Q: What chemical problem does this site on the CpXC domain-containing protein pose for a binder?

A: It mixes aromatic and aliphatic side chains, which favor being covered, with acidic ones, which need water or a polar partner. A binder has to accommodate both on one face.

Q: The target sequence is: MVKVKYKVACPFCKTQHESEIDMAYRKDKKFNVRKSNKNLHICKNEKCSKEFIVEIDSHGGVSSMPTKSAEKDGIFPWEMIVDGKIVSIEEN

The starting design, a helical minibinder of 74 residues, is: SREEERIEEEITEIMAELYRELRERFPEKESRRLREKALKRLRERPSLREPLEFARRMYRALMRSPEELIRLLN

Predicted structure:
């Protein structure tokens, strides 16, 4: 198990967030994404406070995206995806 | 509906991967331009099933070559 620290922007207001998620490696050094690879956020910007999800793929790509509420604004979730970055990976 | 929610989630996952691959293969300005073209093509399709199939086509095309994606989007 490794602690993956990442930084990412809120897909609604672009406020930067830094957080972490525990992940496991596969034998081929890619992340095992079948278990834990997503983290739920509530934007820390008080004027926004919207929910969003961060996902880390098997290659270490980080993305933030809204939950399902974007449909009320006529904007699909895939139109709001924002790229993030891994900051560090630490052995637990 | 629950089926629609599953389809939206799958499209979102595919598009997130597509955008990552675009960033790795194209300069920033071009990757943003291609992202916008991909989004335009998804909006042209009225049902969720068709955007899902097109998102899959775009991803597969890019994995074959950047030129194949460009042709698909034109």
């Amino acid at each position: 198990m490794v602690k993956v620290k990442y930084k990412v922007a809120c897909p609604f207001c672009k406020t930067q967030h830094e957080s972490e998620i525990d992940m496991a490696y596969r034998k081929d050094k890619k992340f095992n994404v079948r278990k834990s690879n997503k983290n739920l956020h509530i934007c820390k910007n008080e004027k926004c406070s919207k929910e969003f999800i961060v996902e880390i793929d098997s290659h270490g790509g980080v993305s933030s995206m809204p939950t399902k509420s974007a449909e009320k604004d006529g904007i699909f979730p895939w139109e709001m995806i924002v790229d993030g970055k891994i900051v560090s990976i630490e052995e637990n | 509906s629950r089926e629609e929610e599953r389809i939206e989630e799958e499209i979102t996952e595919i598009m997130a991967e597509l955008y990552r691959e675009l960033r790795e293969r194209f300069p920033e300005k071009e990757s943003r331009r291609l992202r916008e073209k991909a989004l335009k093509r998804l909006r042209e399709r009225p049902s969720l099933r068709e955007p899902l199939e097109f998102a899959r086509r775009m991803y597969r095309a890019l994995m074959r070559s950047p030129e194949e994606l460009i042709r698909l989007l034109n």

How do they meet?

A: All structures and binding effects described here are computed, not measured in a laboratory. The binder's Glu8, Ile11 and Met15 in helix 1, and Leu39 and Leu42 in helix 2, gather around target Trp78. Binder Arg20, Arg23 and Arg43 pair with target Asp57, Asp83 and Glu79, respectively. Each variant is made from, and compared with, the best design so far, called the incumbent.

Q: What does L48S do?

A: It is expected to leave affinity about the same, so the starting design stays. Leu48, in binder helix 3, rests against target Phe76, whereas the small, polar serine finds no lasting partner. That hydrophobic contact appears to contribute little.

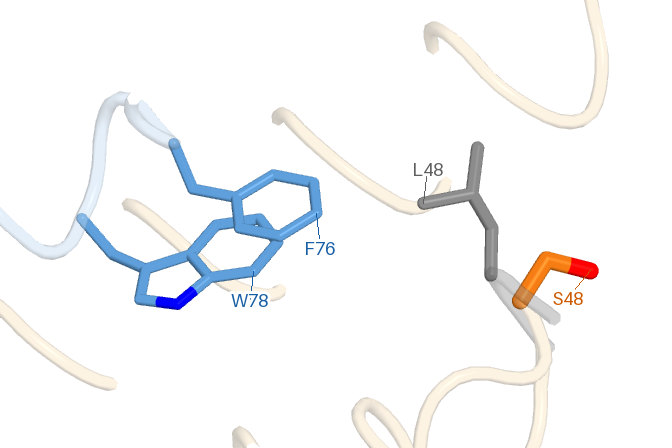
L48S is shown near target Phe76 and Trp78, with the old side chain gray, the new one orange and target residues blue. Throughout, dashed lines are the polar contacts of just the one model drawn; the text follows the consensus of the predictions, so the two can differ.

Q: How about E9T+R35M?

A: The pair brings a large predicted loss and is dropped. Binder Glu9 has no stable target contact, but Arg35 in helix 2 hydrogen-bonds to the backbone of target Ile81, which a methionine side chain cannot do. That is a plausible cause, though the mutations come together and the variant cannot be placed reliably on the target.

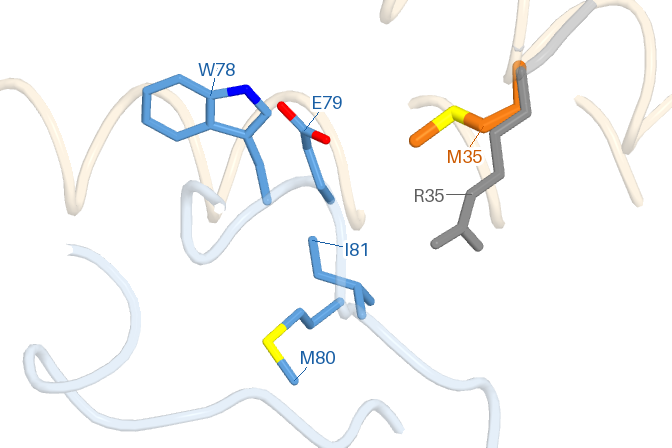
R35M is overlaid on the incumbent's pose beside target Trp78, Glu79, Met80 and Ile81.

Q: And L48M?

A: It is computed to be neutral, and Leu48 stays. The flexible methionine reaches target Trp78 as well as Phe76. Since serine, leucine and methionine fare alike, this binder position seems tolerant.

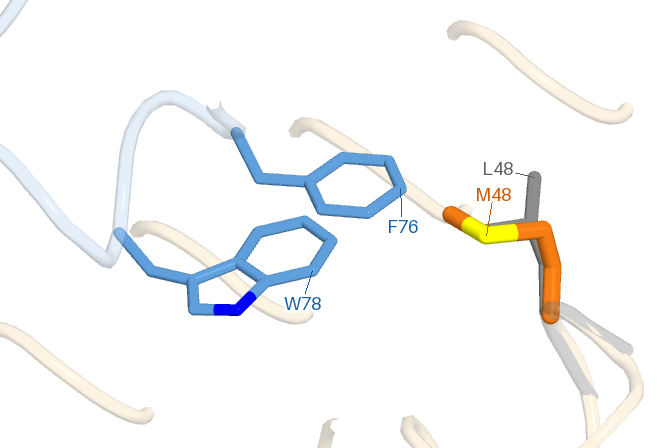
L48M is shown with target Phe76 and Trp78.

Q: What happens with E5Y+I11V?

A: Predicted affinity hardly moves, and neither mutation is kept. In binder helix 1, Glu5 grazes target Lys68, and tyrosine only brushes Thr67. Valine at 11 is a carbon shorter than isoleucine but still meets target Trp78, which may be all that is needed.

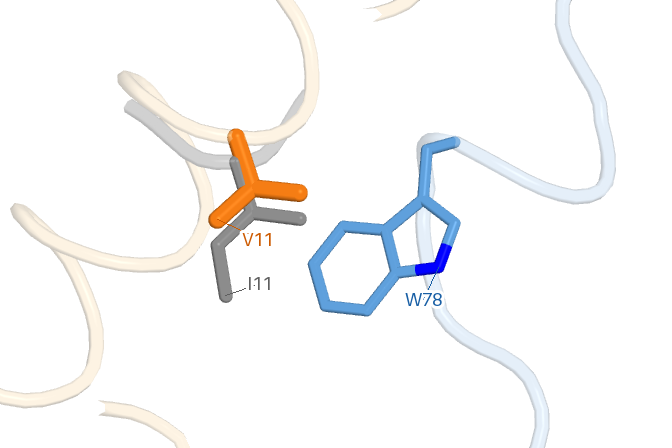
I11V is shown against target Trp78.

Q: What about T12Y+R23Y?

A: This variant is expected to reduce affinity sharply and is discarded. In the incumbent, Thr12 sits against target Pro77 and Arg23 forms a salt bridge with target Asp83. Tyrosine could crowd the first site and removes the charge at the second, but with no dependable model of the complex, neither explanation is established.

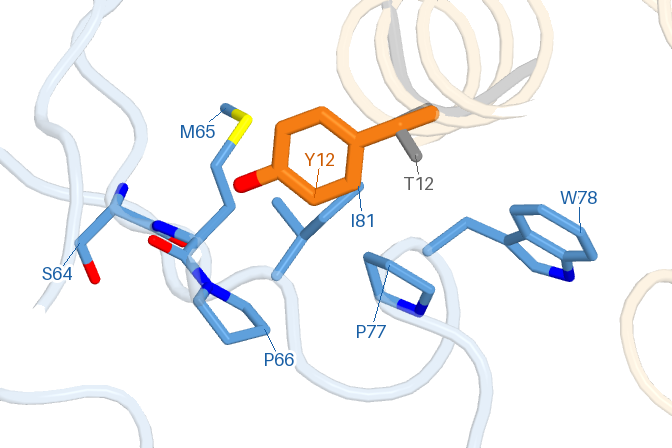
T12Y is superimposed on the incumbent's pose among target residues including Met65, Pro77, Trp78 and Ile81.

Q: How does M15V+R43N fare?

A: It is computed to be unfavorable, so the incumbent stands. Binder Met15 lies against target Trp78, and Arg43 pairs with target Glu79. Valine has less reach and asparagine has no charge, so either could weaken a contact. Where the new side chains would sit is uncertain.

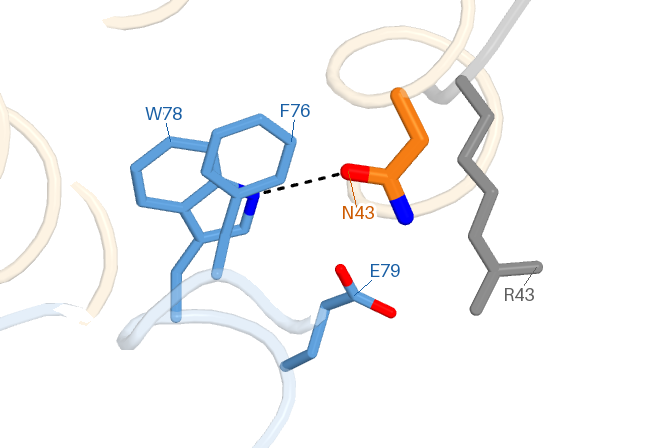
R43N is shown near target Phe76, Trp78 and Glu79.

Q: And R23L by itself?

A: The predicted loss is large, and Arg23 stays. Leucine cannot replace the salt bridge to target Asp83, and the binder no longer has a well-defined placement. This single mutation suggests that losing Arg23 could also be enough to explain T12Y+R23Y.

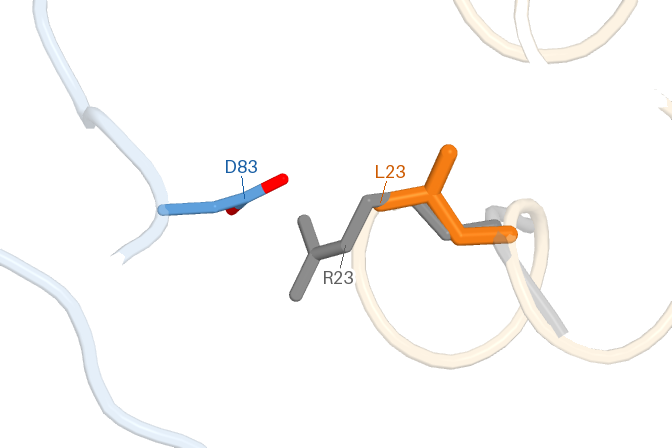
R23L is overlaid on the incumbent's pose next to target Asp83.

Q: What comes of E8V+R20V?

A: No real change in affinity is expected, and the pair is set aside. Binder Val8 removes a negative charge near target Glu71 and touches Phe76 and Pro77 along with Trp78. Binder Val20 contacts target Asp57 and Gly61 but gives up the arginine's salt bridge. A gain may offset a loss, or both effects may be small.

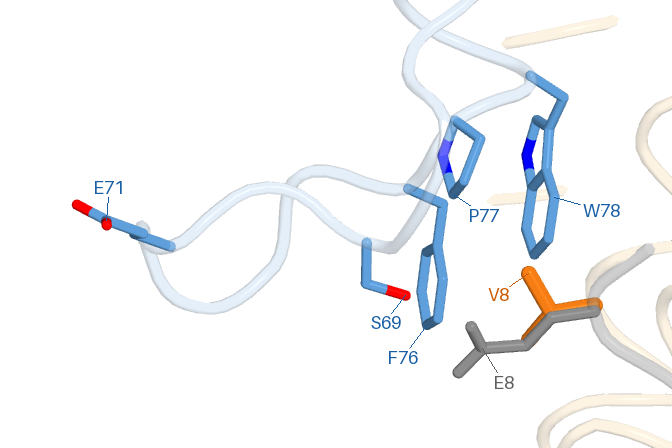
E8V is shown with target Ser69, Glu71, Phe76, Pro77 and Trp78.

Q: What does E24R do?

A: It is expected to enhance affinity greatly, and this variant becomes the incumbent. Glu24 in binder helix 1 has no steady partner, while arginine forms a salt bridge with target Asp57 and leans on His59. Reversing the charge near an acidic residue probably explains the benefit. Elsewhere, binder Ala16 gains contact with target Met65, and Arg20 with target Gly61 and Val62.

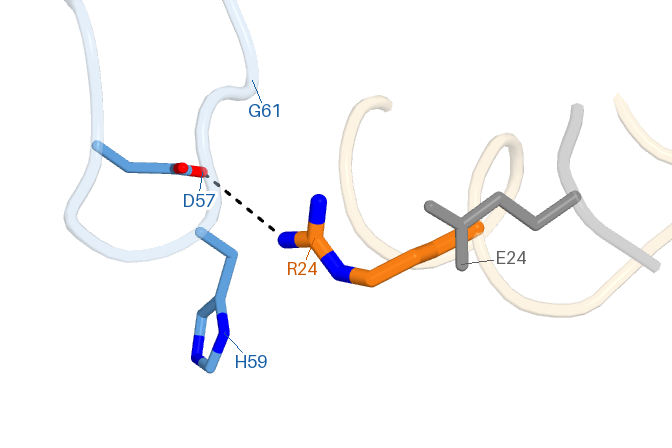
E24R is shown beside target Asp57, His59 and Gly61.

Q: From there, what about R20A+L42F?

A: It is computed to be strongly unfavorable and is dropped. In this incumbent, Arg20 bridges target Glu55 and Asp57 and hydrogen-bonds to Ser63, while alanine scarcely reaches the surface. Phenylalanine at binder position 42 keeps the leucine's contact with target Trp78. The lost polar network is the likelier cause, though the larger ring may contribute, and Arg20 is replaced without net cost in the earlier E8V+R20V.

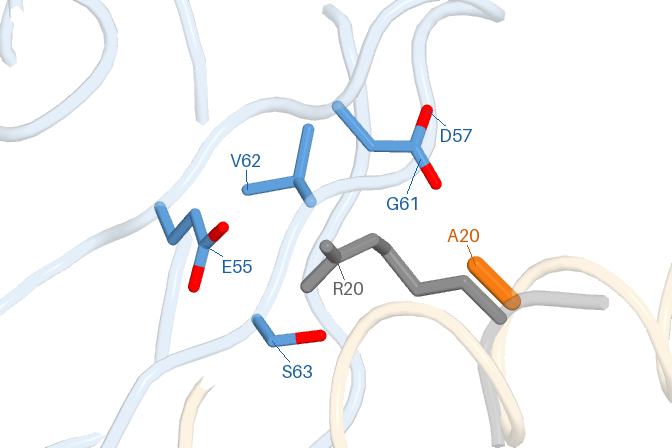
R20A is shown with target Glu55, Asp57, Gly61, Val62 and Ser63.

Q: How does E8I do?

A: It is neutral in the predictions and is not adopted. Binder Glu8 here hydrogen-bonds to target Ser69 and touches Trp78. Isoleucine exchanges that bond for nonpolar contact across Phe76, Pro77 and Trp78, apparently an even trade.

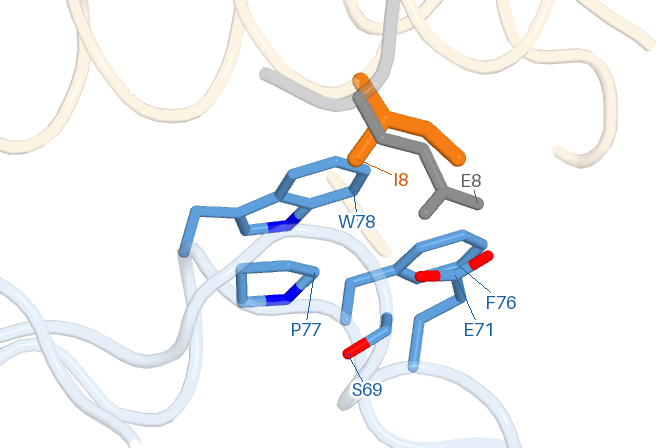
E8I is shown near target Ser69, Glu71, Phe76, Pro77 and Trp78.

Q: And R23H+L42W?

A: A large predicted loss leaves the incumbent in place. Histidine, shorter and mostly uncharged, loses Arg23's salt bridge to target Asp83, echoing R23L. Binder Trp42 reaches target Phe76 as well as Trp78, but its bulk may shift the fit. Binder Glu8 and Tyr19 also lose their hydrogen bonds to the target, and Arg24 its salt bridge, so the disturbance looks widespread.

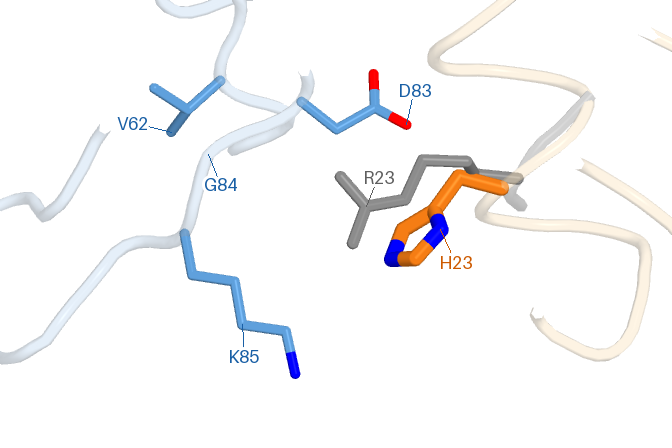
R23H is shown with target Val62, Asp83, Gly84 and Lys85.

Q: What about A16L+Y19R?

A: Together they are expected to reduce affinity substantially, and neither is kept. Binder Leu16 touches target Met65 and Ile81, as alanine does. Arg19 gains a salt bridge to target Asp83 but loses the tyrosine's hydrogen bond to the Trp78 backbone. Meanwhile, binder Thr12 parts from target Met65, Pro77 and Ile81. The larger leucine may prop helix 1 away, though the arginine could also be responsible.

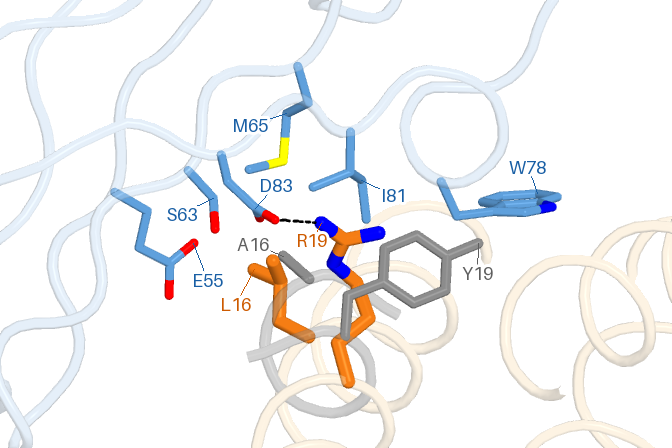
A16L+Y19R is shown among target Glu55, Ser63, Met65, Trp78, Ile81 and Asp83.

Q: What is the result of E13L+P51K?

A: It is computed to be favorable, and both mutations join E24R in the incumbent. Binder Leu13 trades the glutamate's salt bridge with target Lys38 for simple packing against it. In helix 3, Pro51 has no consistent target contact, whereas lysine reaches Trp78. Its long chain suits an aromatic surface, and removing proline may steady the helix, but neither mutation can be credited alone.

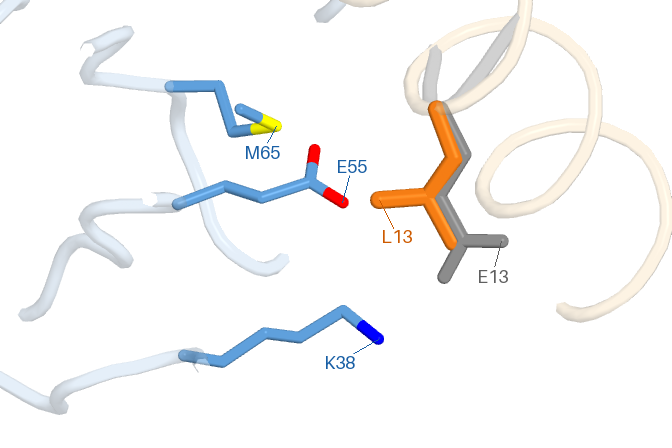
E13L is shown with target Lys38, Glu55 and Met65.

Q: And E8I+Y19F?

A: This gives a predicted gain, and both are carried forward. Binder Ile8 again gives up the hydrogen bond to target Ser69 and covers Phe76, Pro77 and Trp78, while binder Leu48 regains contact with Phe76. In the preceding incumbent, Tyr19 only rests on target Ile81, so phenylalanine keeps that contact and sheds a hydroxyl with no target partner. The earlier neutral E8I points toward Y19F or the combination, but the background has changed too.

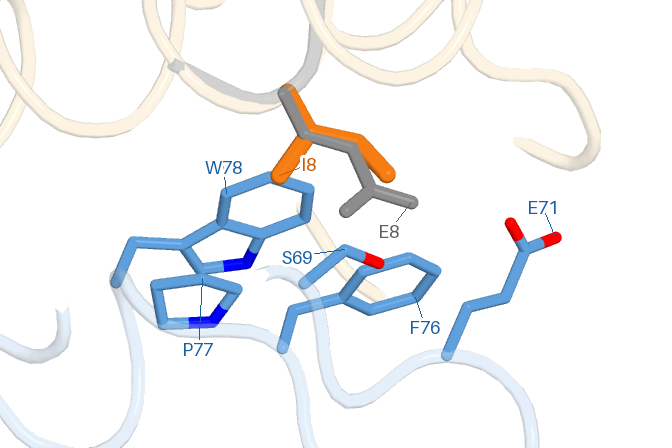
E8I is shown beside target Ser69, Glu71, Phe76, Pro77 and Trp78.

Q: How does L13N+A38S fare?

A: It is expected to reduce affinity and is rejected. Binder Leu13 now only skims target Lys38, Glu55 and Met65, and asparagine skims just Lys38. Binder position 38, in helix 2, has no firm target contact with either side chain. Although binder Ala16 loses touch with target Ile81, the contacts explain little. Both new residues favor helices less, which might matter.

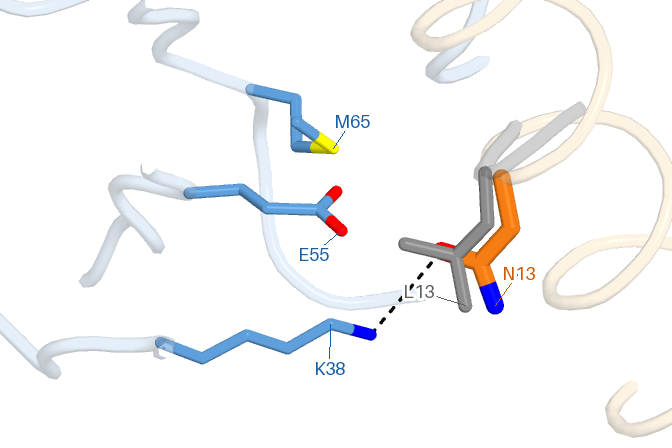
L13N is shown near target Lys38, Glu55 and Met65.

Q: Which design comes out best overall?

A: The one carrying E8I+E13L+Y19F+E24R+P51K, with a large predicted gain over the start and a confidently modelled interface. Its sequence is: SREEERIIEEITLIMAELFRELRRRFPEKESRRLREKALKRLRERPSLREKLEFARRMYRALMRSPEELIRLLN

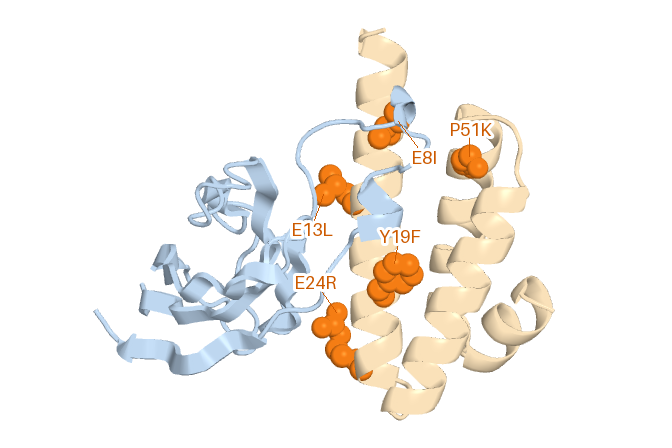
The whole final complex is shown with the target pale blue, the binder pale orange and side chains that differ from the start as orange spheres.

Q: What does this target want from a binder?

A: The predictions favor largely nonpolar cover for target Trp78 and its neighbors, supplied by binder Ile8, Ile11, Met15, Leu39 and Leu42, with Lys51 alongside. Compact Thr12 and Ala16 fit against target Met65 and Ile81, and aromatic Phe19 adds contact with Ile81.

They also favor long, positive side chains facing the target's acids: Arg23 for Asp83, Arg24 for Asp57, and Arg20 for Glu55 and Asp57. Single mutations support Arg23 and Arg24. The case for Arg20, for Arg35 at the target's Ile81 backbone and for Arg43 at its Glu79 rests on paired changes.

Binder position 48 appears flexible, as do 5 and 11 for the substitutions tried. The predictions argue against stripping out those arginines and, less certainly, against extra bulk at 12, 16 or 42 and weaker helix formers at 13 and 38.